# Substitutions in a minibinder against hydrogenase 3 maturation protease

The target is hydrogenase 3 maturation protease from Candidatus Aminicenantes bacterium ADurb.Bin147.

Target sequence: MNLCKPLDWKAAVTAAADSAGRVVVCGIGNDLRGDDAAGPLCLQRLRTALDGRSGGSAPVRRVLFIDGGETPENETGRMRNFHPDLVLLIDAARGGRAPGEIFIVDPESIADEEISTHRISLSLLVRYLKESVRARVLFLGIEPVSTSLHAQVSEPVRRAADELAAFLGQTL

Starting minibinder sequence: MSIEERKKRGIEIIKEMAQGDGLNVKRLAERIRELGFEDLSDSELSALIKELMVRYLEEVRRVREAR

In silico complex, binder last:
Amino acid sequence: MNLCKPLDWKAAVTAAADSAGRVVVCGIGNDLRGDDAAGPLCLQRLRTALDGRSGGSAPVRRVLFIDGGETPENETGRMRNFHPDLVLLIDAARGGRAPGEIFIVDPESIADEEISTHRISLSLLVRYLKESVRARVLFLGIEPVSTSLHAQVSEPVRRAADELAAFLGQTL
Amino acid sequence: MSIEERKKRGIEIIKEMAQGDGLNVKRLAERIRELGFEDLSDSELSALIKELMVRYLEEVRRVREAR
Repeated sequence: MNLCKPLDWKAAVTAAADSAGRVVVCGIGNDLRGDDAAGPLCLQRLRTALDGRSGGSAPVRRVLFIDGGETPENETGRMRNFHPDLVLLIDAARGGRAPGEIFIVDPESIADEEISTHRISLSLLVRYLKESVRARVLFLGIEPVSTSLHAQVSEPVRRAADELAAFLGQTL
Repeated sequence: MSIEERKKRGIEIIKEMAQGDGLNVKRLAERIRELGFEDLSDSELSALIKELMVRYLEEVRRVREAR
């Protein structure tokens, strides 16, 4: 008996990647604000893992790494021109979970954030990617402890970033 | 230009940027103000941008589904 909804981010990633020849991995966040570095940190770990992968044959998948910072919508031209089958967005996200928990974020569950004159909401970004770029989108969240300016990355979030990057390195 | 005509021009700007280098919202906001929305507060401009983005994405979906 499955006693809770599955924390199935591994299954979701595996299923989404299975039929994806071209994958964008976009890390989102500000690496000067504690655990808001979760996305960029994971991206850095993953890039290192995949760059170090030895192999005599052509890769099965092509992966584009994008550091989206706080305004990932500025990179949508690069994403579109890559023609991705799958876009993985990685960001610190508060979902009422334990610190460092990795989970799939439902973009519609993100509170309506005021769109500023400098950015759009992540829910609008995901909608754009699905409808205009026509990519599948998977939004991977890591529950933060603190995103205070100049805070260091917390231990739970660092472990989560390492775990997610290791899994993606084995799966992509 | 009527307000609605200005809004339609704004949607065309969004389309141009979305099909080009990307959705740079700061630059989009600047271009939209120049369409005759100079007097909007930042909050009012942000709401307008949201409206126009939603309309753009609805148009994209409609065209995709109608083909």

All structures and binding outcomes here are computational predictions, not measurements.

## 1. Positions 23, 25 and 45

The starting binder, the initial working design, receives L to I at position 23, V to P at 25 and L to F at 45. Loop residue L23 packs on target E73 and Y128, with backbone hydrogen bonds to E73 and T76. V25 (helix 2) contacts target E73 and T117 through I120, and L45 (helix 3) touches T117.

Against the working design, the predicted result is worse. No reliable pose emerges. Proline and a beta-branched isoleucine may distort the backbone that grips the target.

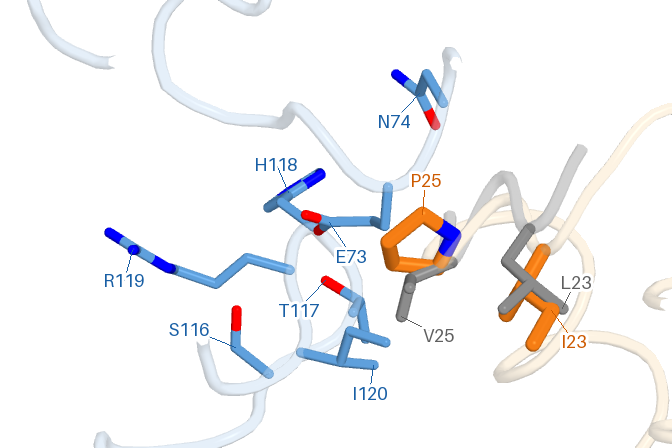
V to P at 25 and L to I at 23 near target E73 and T117 through I120, with old side chains gray, new ones orange and target residues blue. Here and below, any dashes link polar atoms that lie close in one sampled model; the description keeps to bonds found in a majority of the models.

## 2. Positions 21, 57 and 60

The substitutions are D to E at position 21, L to N at 57 and V to D at 60. Loop residue D21 makes a backbone hydrogen bond with target G77. In helix 3, L57 packs on target R127 and Y128, while V60 grazes E131 and S132.

Relative to the working design, the set is predicted to strongly disfavor complex formation. The binder cannot be placed confidently. Asparagine probably covers the target's tyrosine poorly, and aspartate may repel target E131.

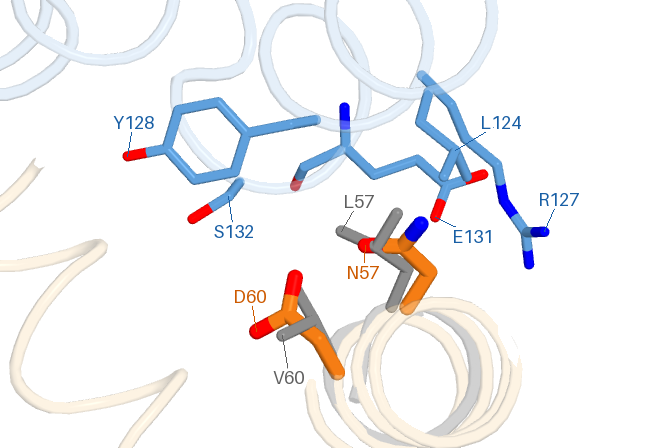
L to N at 57 and V to D at 60, overlaid on the earlier pose beside target R127, Y128 and E131.

## 3. Positions 18, 50 and 67

This step makes A to Q at position 18, K to H at 50 and R to L at 67. A18 (helix 1) packs on target Y128 and hydrogen bonds through its backbone to R80 and Y128. K50 (helix 3) touches target I115, and terminal R67 sits near the like-charged target R134.

The predicted affinity roughly equals that of the working design, which is retained. Q18 still engages target R80 and Y128, H50 keeps I115, and L67 makes no lasting contact. Largely preserved contacts may explain the tolerance.

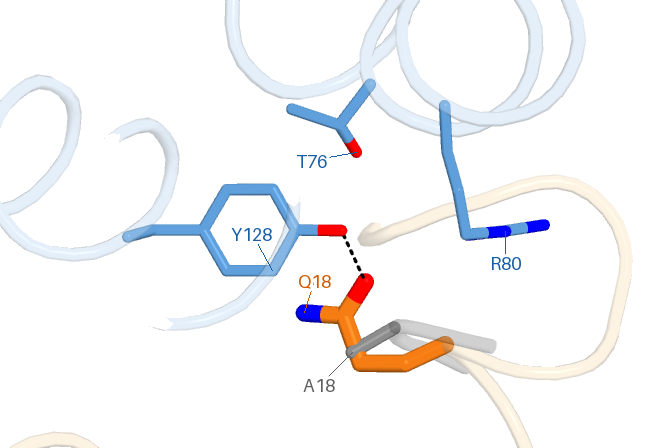
A to Q at 18 beside target T76, R80 and Y128.

## 4. Positions 57, 58 and 60

Helix 3 receives L to G at position 57, E to W at 58 and V to L at 60. L57 rests on target R127 and Y128, E58 brushes R127, and V60 lies at the edge of E131 and S132.

The variant shows much poorer predicted binding. Its pose is uncertain. Glycine removes a packing side chain and tends to destabilize helices, which larger neighbors apparently cannot offset.

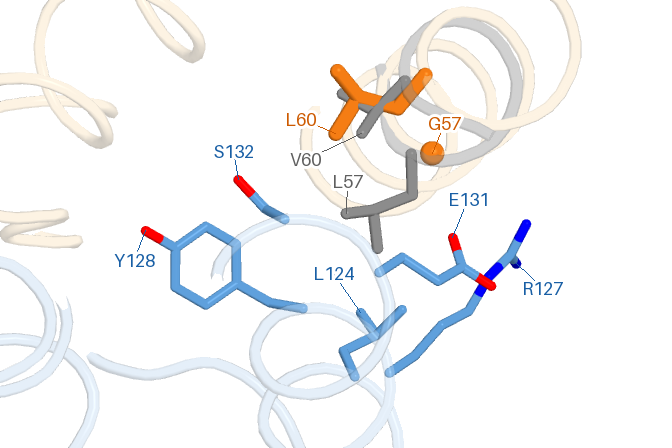
L to G at 57 and V to L at 60, overlaid on the earlier pose near target R127, Y128 and S132.

## 5. Positions 57, 64 and 67

Here the substitutions are L to K at position 57, R to H at 64 and R to K at 67. L57 covers target R127 and Y128. R64 (helix 3) hydrogen bonds to the backbone of target E131 and packs on R134, which R67 also approaches.

This binder is predicted to bind far more weakly than the working design. No dependable complex is obtained. Lysine would bring positive charge beside target R127, and histidine may not reach the E131 backbone.

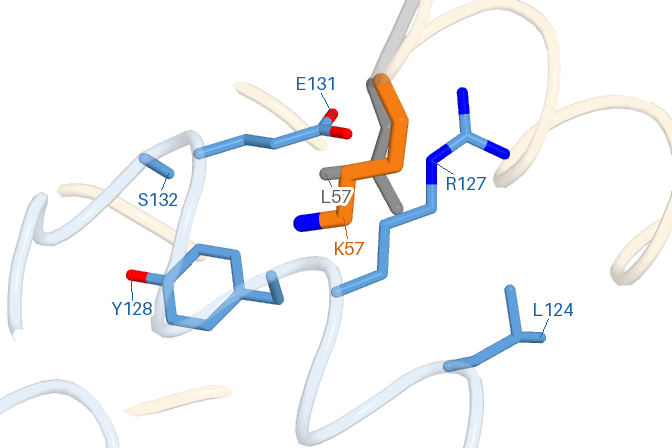
L to K at 57, overlaid on the earlier pose beside target R127 and Y128.

## 6. Positions 43, 46 and 53

Helix 3 receives S to R at position 43, S to A at 46 and M to I at 53. S43 has no persistent target contact, S46 packs on target I115 and S116, and M53 only skims I120 and L124.

The computed comparison is better, and this variant becomes the working design. I53 packs on target L124, A46 keeps the serine's contacts, and R43 stays free. Firmer hydrophobic packing and alanine's helix preference could both contribute, but neither is isolated.

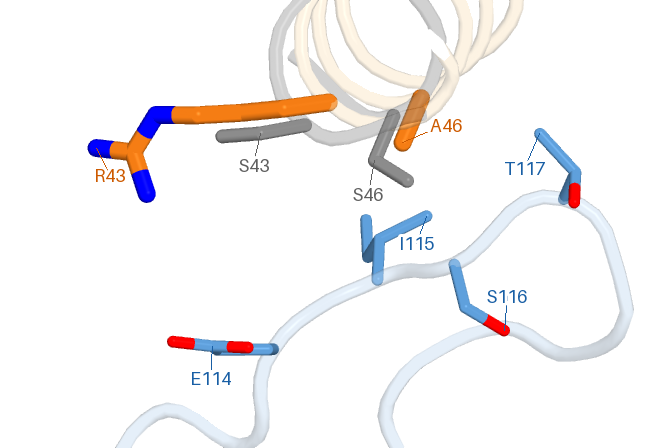
S to A at 46 and S to R at 43 near target I115, S116 and T117.

## 7. Positions 24, 45 and 53

The next set is N to H at position 24, L to Y at 45 and I to T at 53. Loop residue N24 lightly touches target N74, L45 packs on T117, and I53 on L124.

In the model, these substitutions strongly disfavor association. H24 packs on target N74, but Y45 scarcely reaches T117, which binder A29 also leaves. T53 still meets target L124, though a smaller, polar side chain probably suits that leucine less well.

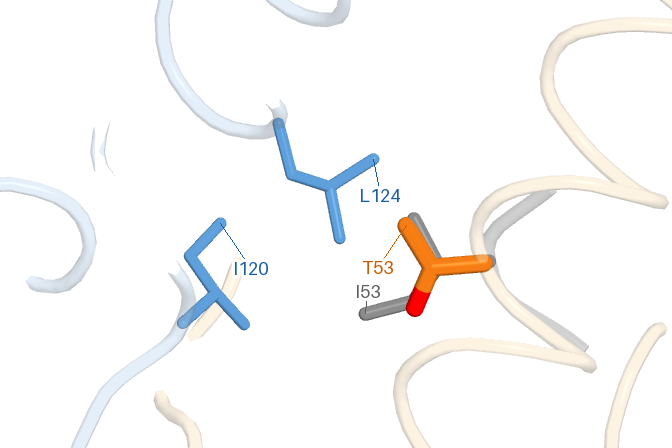
I to T at 53 beside target I120 and L124.

## 8. Positions 22, 26 and 50

This step makes G to H at position 22, K to H at 26 and K to M at 50. Loop residue G22 grazes target E73, T76 and G77. K26 (helix 2) packs on target H118, and K50 on I115.

The expected affinity trails far behind that of the working design. Without a trustworthy pose the cause is unclear, although the loop may need a conformation that glycine adopts most easily.

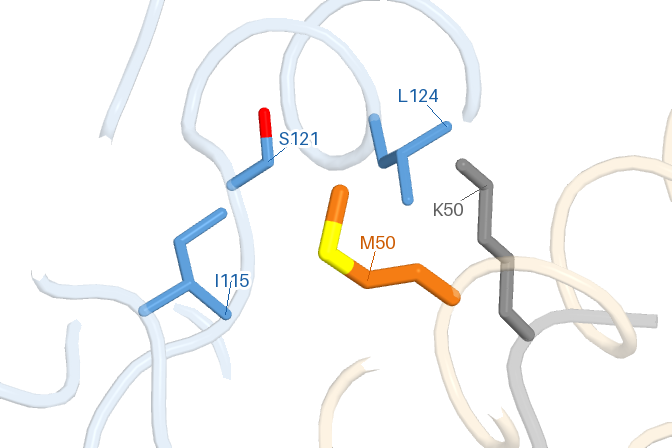
K to M at 50 near target I115, S121 and L124.

## 9. Positions 19, 45 and 54

The substitutions are Q to L at position 19, L to A at 45 and V to P at 54. Q19 (helix 1) brushes target R80, L45 contacts T117, and V54 (helix 3) lies marginally against L124 and R127.

The variant shows poorer modelled binding. L19 remains peripheral and P54 packs on target L124, but A45 and binder V25 both lose T117. A proline within helix 3 may disturb the binding face.

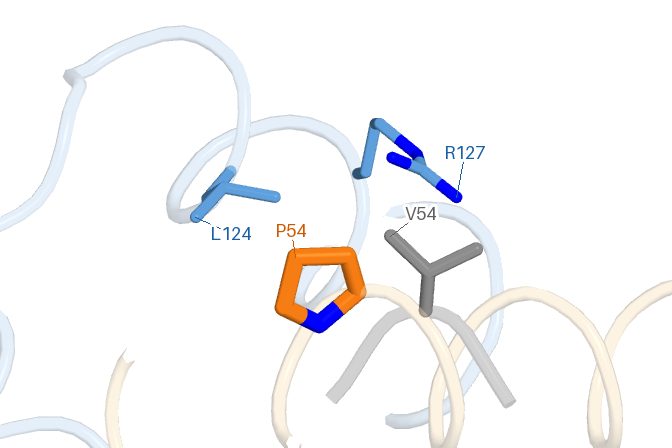
V to P at 54 near target L124 and R127.

## 10. Positions 18, 25 and 54

This step combines A to S at position 18, V to Y at 25 and V to T at 54. A18 contacts target R80 and Y128, V25 spans E73 and T117 through I120, and V54 skims L124 and R127.

This binder is predicted to bind more strongly and becomes the working design. S18 adds hydrogen bonds to target R80, Y128 and S132. Y25 packs on target T117 through R119, binder K26, A29 and L45 lose their packing there, and T54 stays marginal. The serine hydroxyl plausibly suits its polar surroundings, though the three effects are not separated.

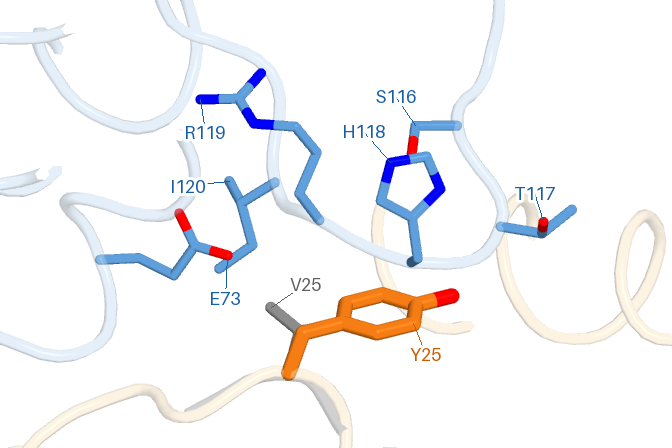
V to Y at 25 beside target T117, H118 and R119.

## 11. Positions 18, 41 and 45

The set is S to L at position 18, S to A at 41 and L to I at 45. S18 hydrogen bonds to target R80, Y128 and S132. Neither loop residue S41 nor L45 now makes lasting target contact.

With the working design as reference, the prediction is far worse. L18 keeps the backbone bond and packing but lacks side-chain hydrogen bonds, while A41 and I45 remain unengaged. Binder L23 loses target Y128, and binder Y56 (helix 3) loses its packing on Y128 and hydrogen bond to S132. Leucine may unsettle this cluster.

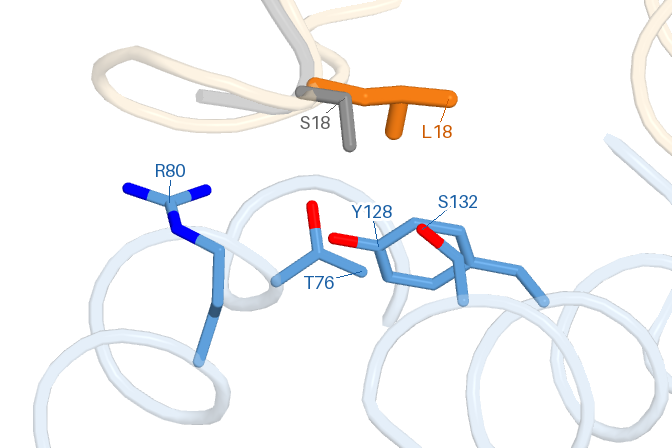
S to L at 18 among target R80, Y128 and S132.

## 12. Positions 19, 22 and 25

The binder receives Q to Y at position 19, G to M at 22 and Y to V at 25. Q19 grazes target R80, G22 lies near E73, T76 and G77, and Y25 covers T117 through R119.

The combination is predicted to strongly disfavor complex formation. Y19 packs on target R80, M22 on N74, and V25 regains E73 and I120. These added contacts do not explain the result, but as in step 8, replacing glycine may strain the loop.

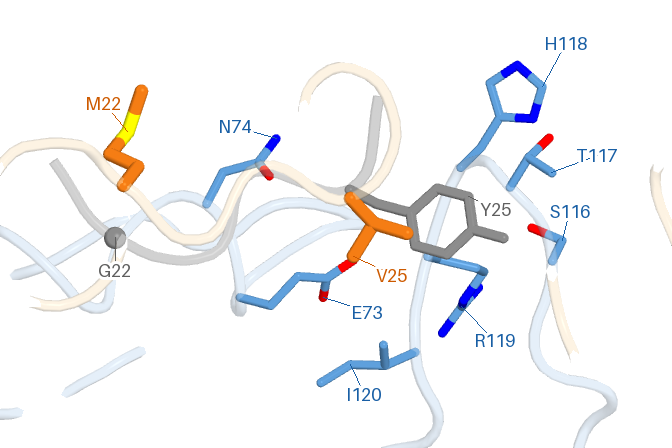
Y to V at 25 and G to M at 22 near target E73, N74 and T117 through I120.

## 13. Positions 21, 23 and 56

This step makes D to P at position 21, L to T at 23 and Y to R at 56. D21 brushes target N74 and G77. L23 packs on target I120 and Y128 and bonds through its backbone to T76, while Y56 engages Y128 and S132.

The computed affinity falls far below that of the working design. P21 and T23 form backbone bonds with target G77 and E73, respectively. However, R56 disengages, and T23 and binder S18 both lose target Y128. Uncovering that ring is the likely cost.

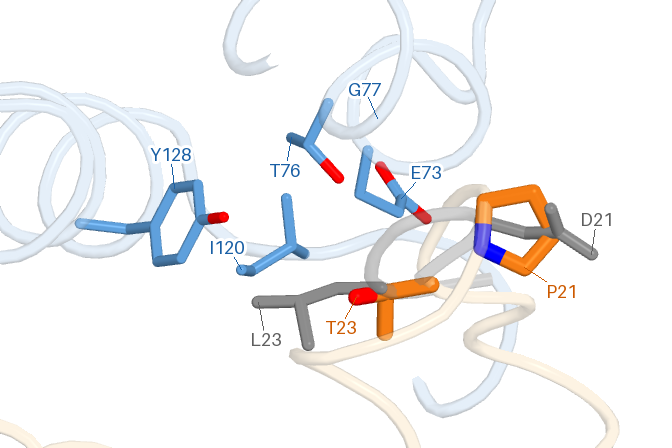
L to T at 23 and D to P at 21 near target E73, G77 and Y128.

## 14. Positions 23, 25 and 41

The substitutions are L to V at position 23, Y to V at 25 and S to A at 41. L23 contacts target T76, I120 and Y128, Y25 rests on T117 through R119, and S41 is free.

Predicted binding is much poorer. V25 adds target E73 and A41 stays free, but V23 retains only Y128. Binder S18 loses side-chain bonds to target R80 and S132. As with isoleucine and threonine, beta branching may fit position 23 badly.

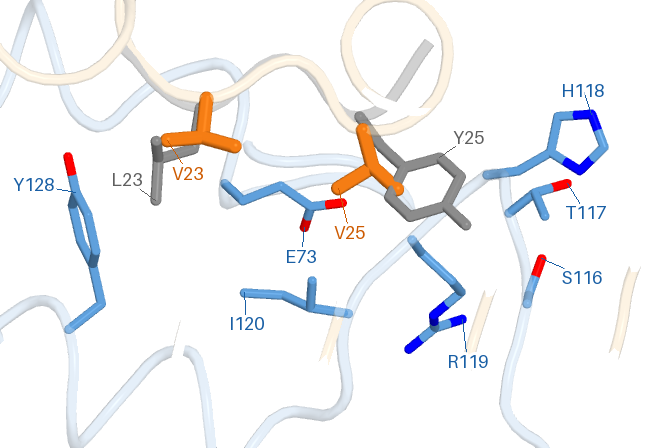
Y to V at 25 and L to V at 23 near target E73, I120 and Y128.

## 15. Positions 18, 57 and 60

This set is S to E at position 18, L to I at 57 and V to I at 60. S18 bonds to target R80, Y128 and S132, L57 packs on R127 and Y128, and V60 grazes E131 and S132.

This binder is expected to bind far more weakly. E18 forms a salt bridge with target R80, as does binder R61 with target E131, and both isoleucines pack on the target. Yet binder Y56 again loses target Y128 and S132, which may outweigh those gains.

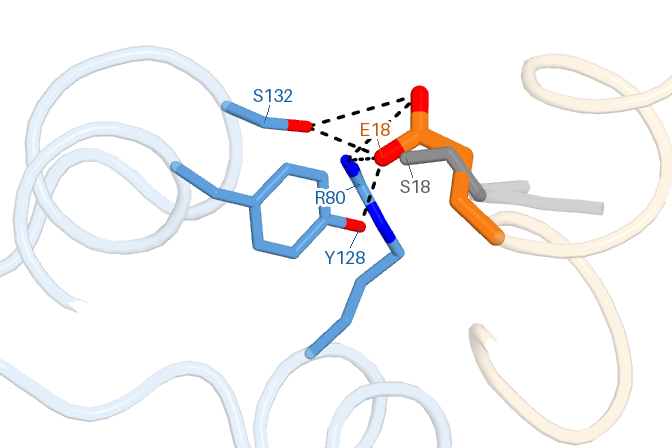
S to E at 18 among target R80, Y128 and S132.

## 16. Positions 24, 25 and 50

The binder receives N to A at position 24, Y to V at 25 and K to S at 50. N24 hydrogen bonds to target N74, Y25 covers T117 through R119, and K50 skims L124.

The predicted outcome is about equivalent, so the working design stands. A24 loses the hydrogen bond and S50 is peripheral. V25 packs on target E73 and H118 through I120, while binder K26, A29 and L45 regain their contacts. Valine thus seems acceptable, suggesting that other substitutions drive the losses in steps 12 and 14.

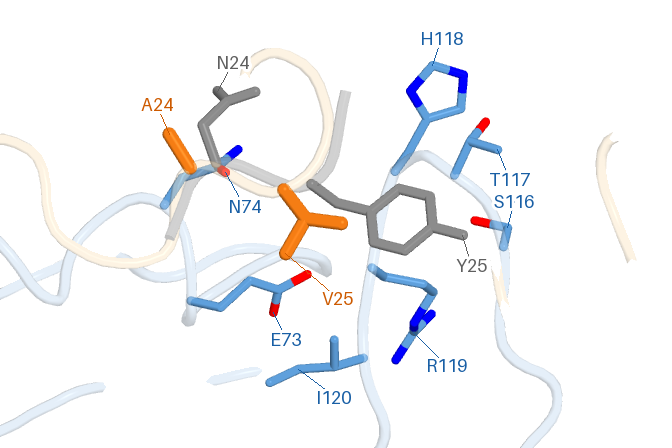
Y to V at 25 and N to A at 24 near target E73, N74 and H118.

## 17. Positions 23, 60 and 64

This step makes L to Q at position 23, V to Y at 60 and R to Y at 64. L23 packs on target I120 and Y128, V60 borders E131 and S132, and R64 lies against R134.

The set is predicted to strongly disfavor association. The binder has no well-defined placement. Polar glutamine probably suits the hydrophobic site poorly, and the tyrosines may crowd the interface edge.

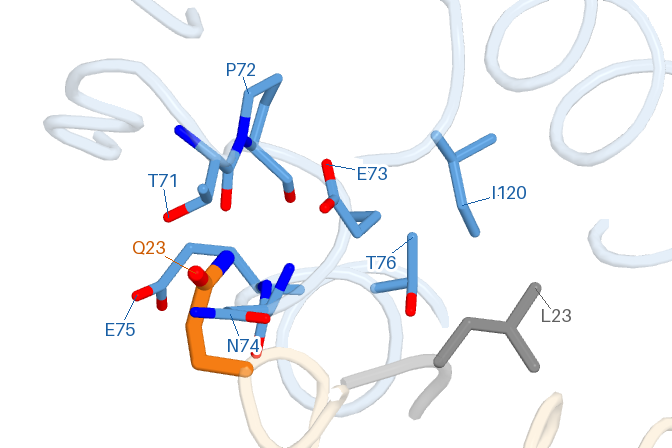
L to Q at 23, overlaid on the earlier pose near target E73, T76 and I120.

## 18. Final design and target preferences

The best design comes from step 10 and also carries the substitutions of step 6. It is predicted to bind far better than the starting binder, with a confidently modelled interface.

Final sequence: MSIEERKKRGIEIIKEMSQGDGLNYKRLAERIRELGFEDLSDRELAALIKELITRYLEEVRRVREAR

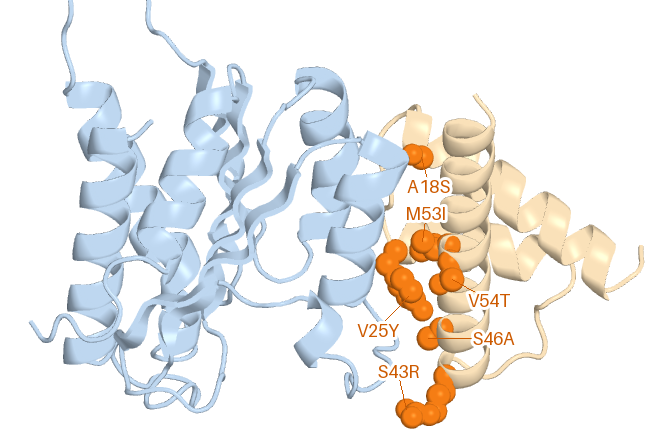
The final complex, with the target pale blue, the binder pale orange and side chains that differ from the start as orange spheres.

The predictions favor a binder that surrounds target Y128 with a small hydrogen-bonding serine at position 18, leucines at 23 and 57, and a tyrosine at 56 that also reaches target S132. They favor hydrophobic isoleucine at 53 against target I120 and L124. Either tyrosine or valine at 25 can cover the target loop around H118, and positions 24, 50 and 67 appear tolerant.

Because substitutions are tested in groups, individual assignments remain inferences. The predictions argue against replacing binder G22, L23 or L57, placing proline in the helices, or adding salt bridges and packing at the expense of the binder's Y56 contacts.